# Single substitutions in a nanobody designed against a Flavobacteriales thioesterase

Target, a thioesterase from Flavobacteriales: MSFVYHANYVKYFEMGRISWLRNLGFSYKEMEEQGILLPVIELKINFRQSARFDDELTLLTKLIKKPSYTIEFKYEIFKKEEIITFGYTKLIFIKSSNNKPIRCPLNILEAINLEP

Starting nanobody, numbered sequentially like the target: QVQLVESGGGSVQAGGSLRLSCAASGSDFRIWRRGWFRQAPGKEREGVAALRGRRGSTYYADSVKGRFTVSLDNAKNTVYLQMNSLKPEDTALYYCAASEYNSINPGNPAGIDYWGQGTQVTVSA

This is the structural model for those sequences.
Amino acid sequence: MSFVYHANYVKYFEMGRISWLRNLGFSYKEMEEQGILLPVIELKINFRQSARFDDELTLLTKLIKKPSYTIEFKYEIFKKEEIITFGYTKLIFIKSSNNKPIRCPLNILEAINLEP
Amino acid sequence: QVQLVESGGGSVQAGGSLRLSCAASGSDFRIWRRGWFRQAPGKEREGVAALRGRRGSTYYADSVKGRFTVSLDNAKNTVYLQMNSLKPEDTALYYCAASEYNSINPGNPAGIDYWGQGTQVTVSA
Repeated sequence: MSFVYHANYVKYFEMGRISWLRNLGFSYKEMEEQGILLPVIELKINFRQSARFDDELTLLTKLIKKPSYTIEFKYEIFKKEEIITFGYTKLIFIKSSNNKPIRCPLNILEAINLEP
Repeated sequence: QVQLVESGGGSVQAGGSLRLSCAASGSDFRIWRRGWFRQAPGKEREGVAALRGRRGSTYYADSVKGRFTVSLDNAKNTVYLQMNSLKPEDTALYYCAASEYNSINPGNPAGIDYWGQGTQVTVSA
């Protein structure tokens, strides 16, 4: 059994933000059907501790601030109770027809702001 | 600071029901995960039930599925745990929990930002 290759944490971060969107009632598929893409434009990773491939890991995903043209996520990965990796991604909302930036869709903003 | 206050614990005979409440207050209350954990004497704290996100799915531990229901009253900022068909093995200190983080493994206490002080549930045979 080998250690987790560090690039695999990028896949874990993606899983986290997919789950986050689904918990709001949205998916990448629905966004793409509406002509909206959400590519990553910034990625930061801080490795604190190695993990083995068969380790049970807990992935935490948090929205940093209210979205604008961009949406920013913070990630924490734990092995048991120990943090092993911190992460950050910035993504940008793009209209697929012309590849130009757009603001976060209103229905997503409203879902984020349903509580005070 | 977010503060969580549990209520509704107590003693009940096996087969009975209890409803736990968790009122949330504080100046920075943006909760993505709200739920209940429990800890029996000599055991590790375990996730019981949770709401994931604002409109996400519910999580239930296998041991409570079909018997417990978690719900949210947004107007009161209150999370409930309806516990039916209680068994002696449900005896534990029940904690309200909340987090600004979404978690892939919602039964794990990692990443919980706020804990209540706990309310005792005792189920007699």

All structures and effects on binding were computational predictions, not measurements.

## 1. p.Phe29Tyr

In models of the complex, the p.Phe29Tyr candidate bound about as favorably as its parent, the starting nanobody. Phe29 in CDR1 had no stable target contact, whereas tyrosine lay against target Lys65, Lys66 and Ile112 and hydrogen-bonded to the Lys66 backbone. Binder Tyr101 lost contact with target Lys74, possibly offsetting that gain. The parent was retained.

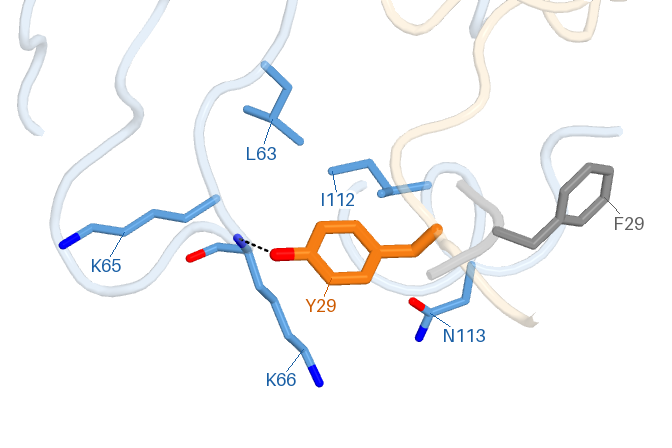
p.Phe29Tyr near target Lys65, Lys66 and Ile112 (blue), with the old side chain (gray) overlaid on the pose of the new one (orange). The close-ups each come from a single predicted structure, whose polar contacts are dashed; the discussion ignores those that don't recur across predictions.

## 2. p.Ile104Phe

Checked in silico, p.Ile104Phe looked like a downgrade. Ile104 in CDR3 had rested against target Leu59, their backbones joined by a hydrogen bond. The candidate could not be placed reliably, perhaps because a bulky ring disturbed that close pairing.

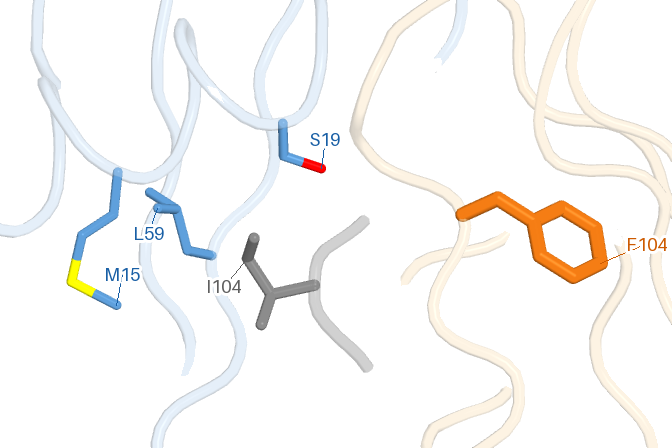
p.Ile104Phe superimposed on the parent's pose, beside target Met15, Ser19 and Leu59.

## 3. p.Ile104Arg

The prediction for p.Ile104Arg was a probably worse binder. The contacts with target Leu59 again gave way to an uncertain pose. Arginine and phenylalanine differ chemically but are both larger than isoleucine, which suggested limited room.

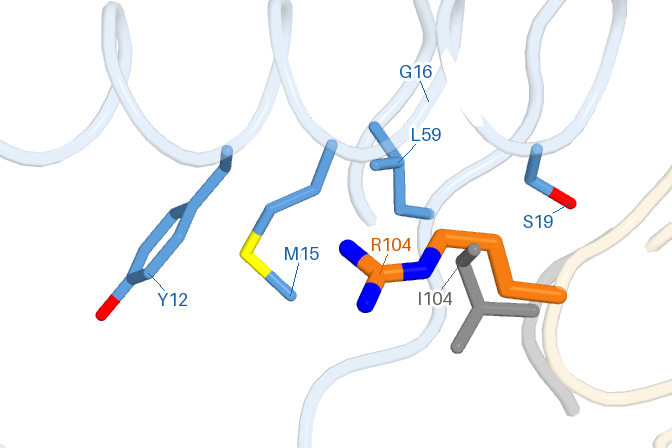
p.Ile104Arg overlaid on the parent's pose, near target Tyr12, Met15 and Leu59.

## 4. p.Arg34His

With p.Arg34His, the target was expected to be held more weakly. Arg34 in CDR1 had made no consistent target contact, yet the candidate lacked a dependable pose. The contacts did not explain this result.

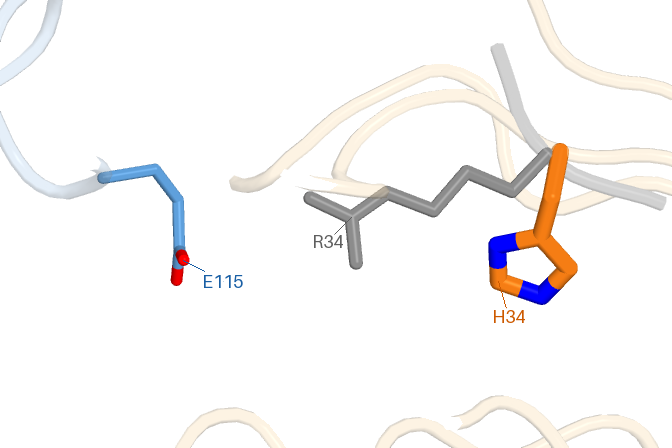
p.Arg34His placed on the parent's pose, with target Glu115.

## 5. p.Gly111Leu

Introduced into the binder, p.Gly111Leu compromised predicted affinity. Gly111 in CDR3 had only grazed target Leu60, and the leucine candidate had no well-defined placement. The loop may have relied on glycine's small size or backbone freedom.

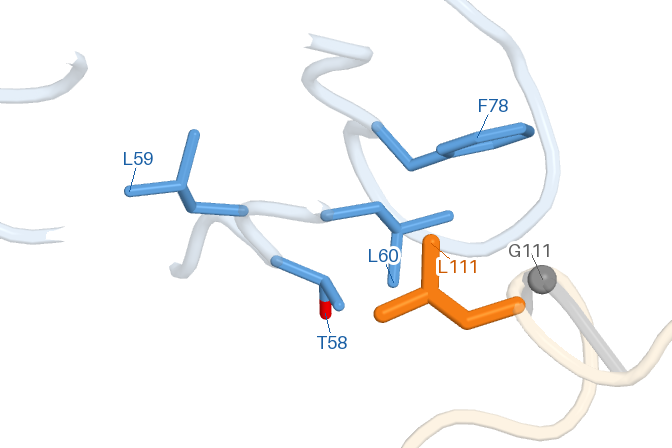
p.Gly111Leu superimposed on the parent's pose, near target Thr58, Leu60 and Phe78.

## 6. p.Arg30Lys

In the modelled complex, the p.Arg30Lys candidate bound less favorably than the parent. This CDR1 substitution preserved the positive charge but left the pose uncertain. Arg30 had no persistent target contact to account for the loss.

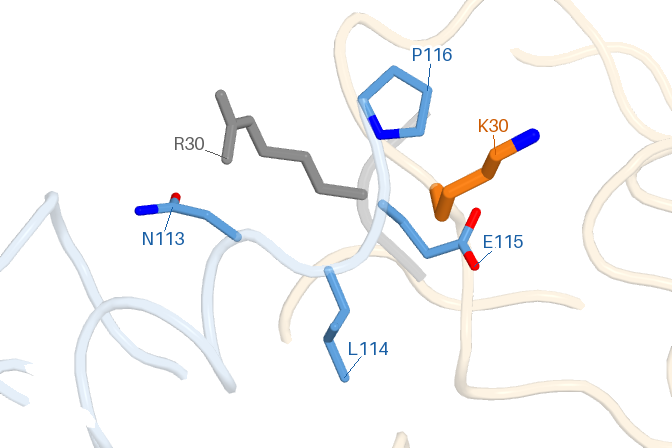
p.Arg30Lys overlaid on the parent's pose, beside target Asn113 through Pro116.

## 7. p.Asn102Gln

Evaluated computationally, p.Asn102Gln appeared to weaken binding. Asn102 in CDR3 had hydrogen-bonded to target Ser19 and Asn23, touched Trp20 and paired with the Thr61 backbone, thereby linking a helix and a strand. Glutamine gave no reliable pose, plausibly because its extra methylene moved the amide out of register.

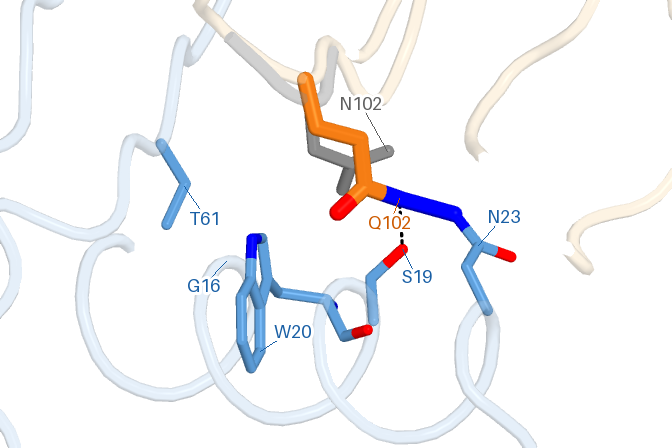
p.Asn102Gln with target Ser19, Trp20, Asn23 and Thr61.

## 8. p.Tyr101Trp

Prediction marked p.Tyr101Trp as probably a far better binder, and it became the parent. Tyr101 in CDR3 had covered target strand residues Leu60, Thr61, Lys62, Lys74 and Glu76. Tryptophan kept that packing and added Tyr75, while giving up a hydrogen bond to Glu76. In this background, the broader ring may have fitted the leucine and the aliphatic stems of the charged residues better than tyrosine did.

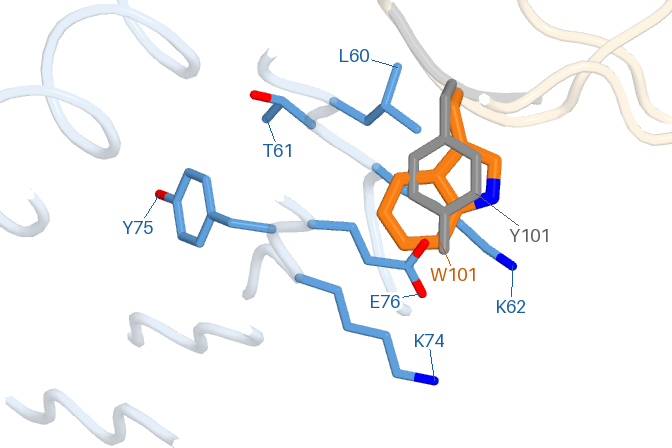
p.Tyr101Trp against target Leu60 through Lys62 and Lys74 through Glu76.

## 9. p.Gly53Leu

A binder carrying p.Gly53Leu was predicted to hold the target far more weakly than the new parent. Gly53 in CDR2 had lightly brushed target Leu24. Leucine offered a hydrophobic partner in principle, but no trustworthy pose emerged, possibly because it crowded or reshaped the loop.

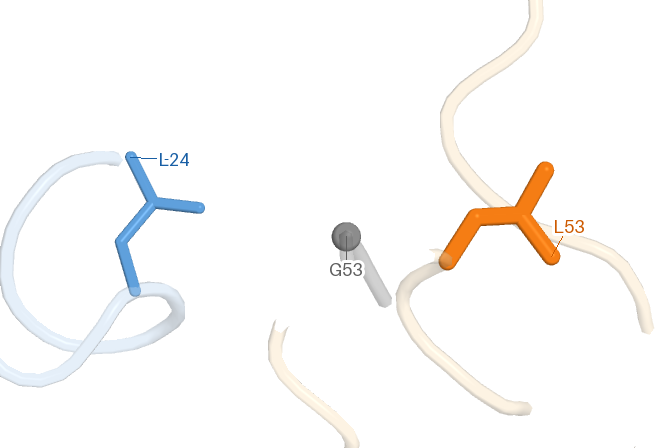
p.Gly53Leu placed on the parent's pose, beside target Leu24.

## 10. p.Gly111Glu

Introducing p.Gly111Glu severely reduced computed affinity. Glycine's marginal contact with target Leu60 gave way to an unresolved pose. A charge beside leucine could be costly, but the earlier loss with an uncharged replacement pointed to the removal of glycine itself.

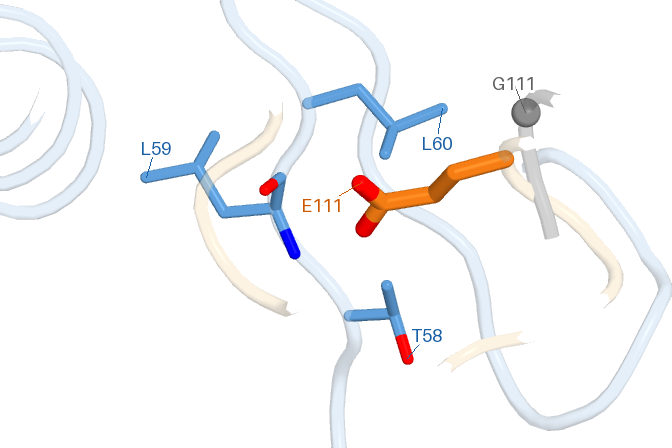
p.Gly111Glu overlaid on the parent's pose, near target Thr58, Leu59 and Leu60.

## 11. p.Ser57Asp

Modelled with the target, the p.Ser57Asp candidate bound far less favorably than the parent. Ser57 in CDR2 had hydrogen-bonded to target Asn23, whereas the candidate could not be positioned with confidence. A larger, charged group unable to donate a hydrogen bond may have been a poor substitute for the hydroxyl.

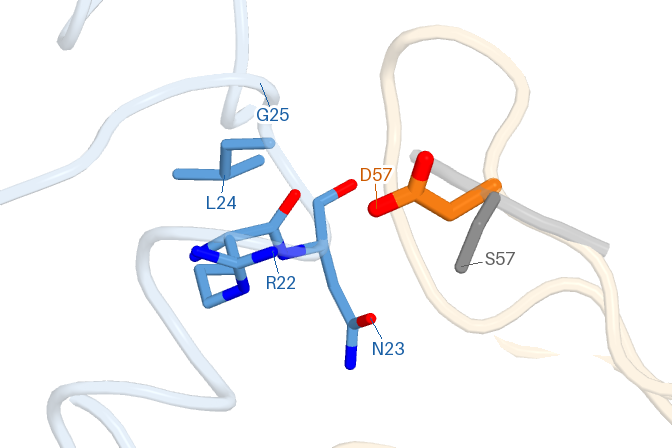
p.Ser57Asp superimposed on the parent's pose, beside target Arg22 through Gly25.

## 12. p.Gly111Met

In silico, p.Gly111Met looked like a large downgrade. Glycine had scarcely reached target Leu60, and methionine left the binding mode unsettled. Even a flexible hydrophobic chain was poorly tolerated, consistent with a loop that depended on glycine.

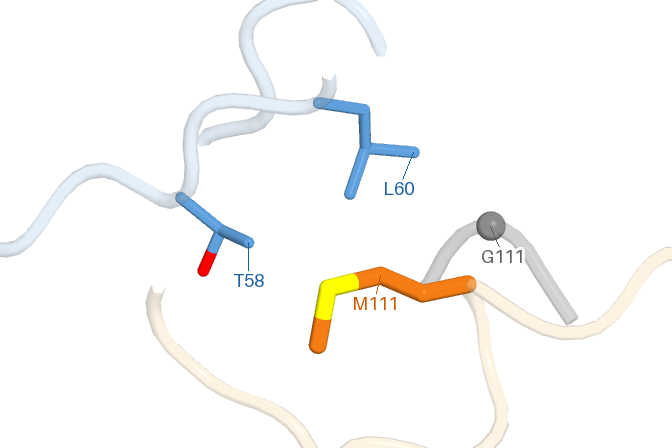
p.Gly111Met with target Thr58 and Leu60.

## 13. p.Ile104Asn

The computational call on p.Ile104Asn was a probably better binder, and it was carried forward. In the parent, Ile104 had contacted target Met15 and Leu59. Asparagine exchanged Met15 for Thr58, kept the packing and backbone pairing with Leu59, and added a side-chain hydrogen bond to the Leu59 backbone.

A compact amide apparently suited this strand's available backbone groups better than a hydrophobic or long side chain. The gain came although binder Asn102 lost contact with target Trp20 and binder Asn108 lost its hydrogen bond to target Thr58.

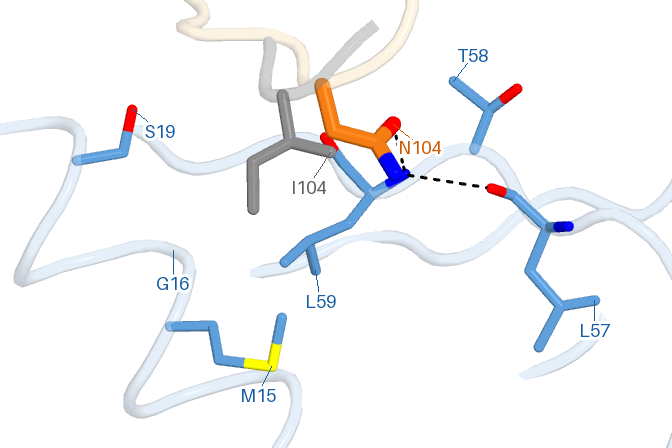
p.Ile104Asn with target Met15, Leu57, Thr58 and Leu59.

## 14. p.Trp101Ser

With p.Trp101Ser, the target was expected to be held about equally tightly, and the parent kept tryptophan. Serine only skimmed target Leu60, Thr61 and Lys62, abandoning the ring's broad coverage. Elsewhere, binder Asn108 gained hydrogen bonds to target Thr58 and the Lys80 backbone, while binder Gly56 lost its backbone bond to target Asn23.

The new bonds may have compensated, or Asn104 may have reduced the loop's dependence on position 101. A large ring was evidently not essential in this background.

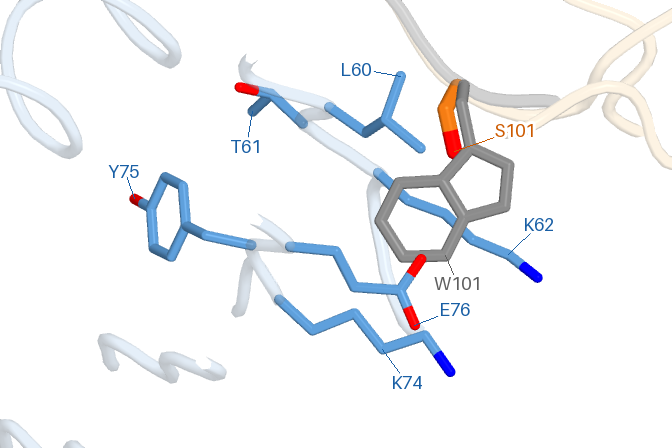
p.Trp101Ser with target Leu60 through Lys62 and Lys74 through Glu76.

## 15. p.Ala110Lys

Placed in the binder, p.Ala110Lys improved predicted affinity, and the candidate became the parent. Ala110 in CDR3 had touched target Phe78. Lysine preserved that contact and reached target Glu81 to form a salt bridge, although binder Asn105 lost contact with target Thr58. A hydrocarbon stem ending in a positive charge likely matched the neighboring aromatic and acidic residues.

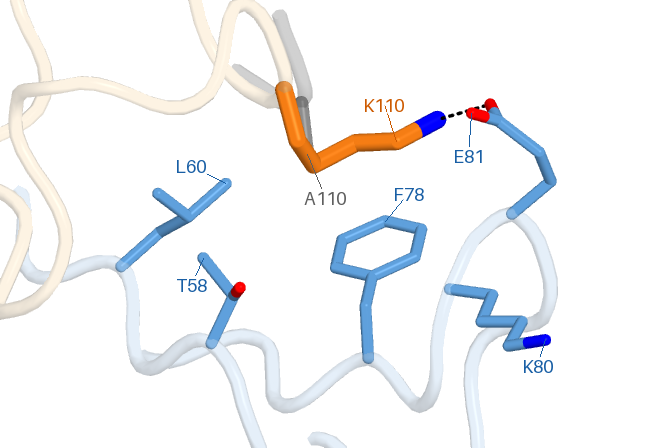
p.Ala110Lys with target Phe78, Lys80 and Glu81.

## 16. p.Gly111Arg

In the computed complex, the p.Gly111Arg candidate bound less favorably than the parent. Arginine turned a glancing contact with target Leu60 into packing and formed a salt bridge with Glu76. These additions presumably failed to repay the conformational cost of replacing glycine.

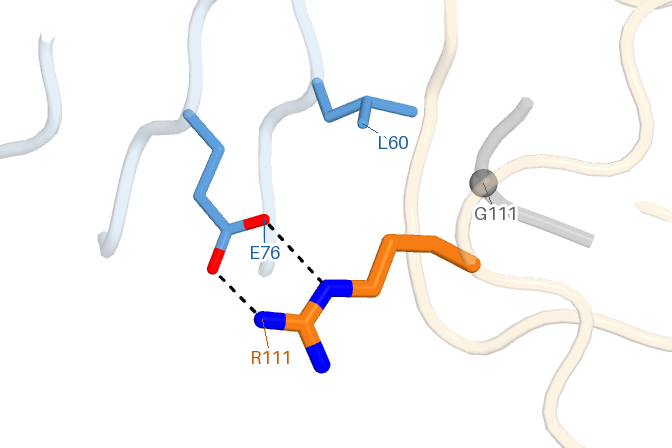
p.Gly111Arg with target Leu60 and Glu76.

## 17. p.Asn102Leu

Assessed in silico, p.Asn102Leu looked like a step down. Leucine retained the backbone bond to target Thr61 and lay against Ser19 and Trp20, but lost asparagine's hydrogen bonds to Ser19 and Asn23. Together with the glutamine result, this suggested that both polarity and length mattered.

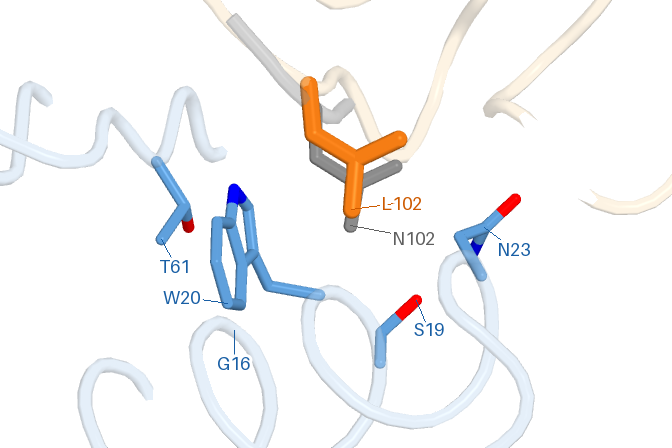
p.Asn102Leu with target Ser19, Trp20, Asn23 and Thr61.

## Final design and target preferences

The best design, p.Tyr101Trp + p.Ile104Asn + p.Ala110Lys, had a confidently modelled interface and was predicted to bind far better than the starting nanobody.

Final sequence: QVQLVESGGGSVQAGGSLRLSCAASGSDFRIWRRGWFRQAPGKEREGVAALRGRRGSTYYADSVKGRFTVSLDNAKNTVYLQMNSLKPEDTALYYCAASEWNSNNPGNPKGIDYWGQGTQVTVSA

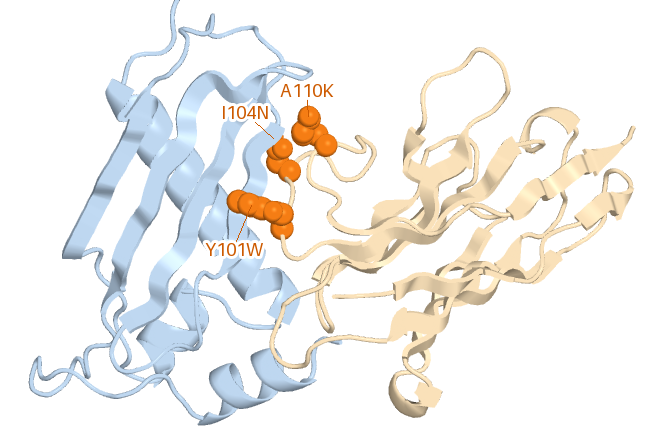
The final complex, with the target pale blue, the binder pale orange and the side chains of p.Tyr101Trp + p.Ile104Asn + p.Ala110Lys as orange spheres.

The predictions favored an interface carried mainly by CDR3. Short amides suited binder positions 102 and 104: Asn102 bonded to target Ser19 and Asn23, and Asn104 to the backbone of target Leu57 and Leu59. Complementary charges flanked them, with binder Lys110 meeting target Glu81 and binder Glu100, which was never varied, meeting target Lys62. At position 101, tryptophan was strongly preferred to tyrosine, although serine did about as well as tryptophan once Asn104 was present. In CDR2, the models favored keeping the small Gly53 and Ser57 near target Leu24 and Asn23.

The predictions argued against replacing binder Gly111, placing large side chains at 104, lengthening or removing the amide at 102, and introducing bulk at 53 or an acid at 57. They also favored retaining binder Arg30 and Arg34, despite their lack of stable target contacts. Extra contacts alone did not ensure better predicted binding.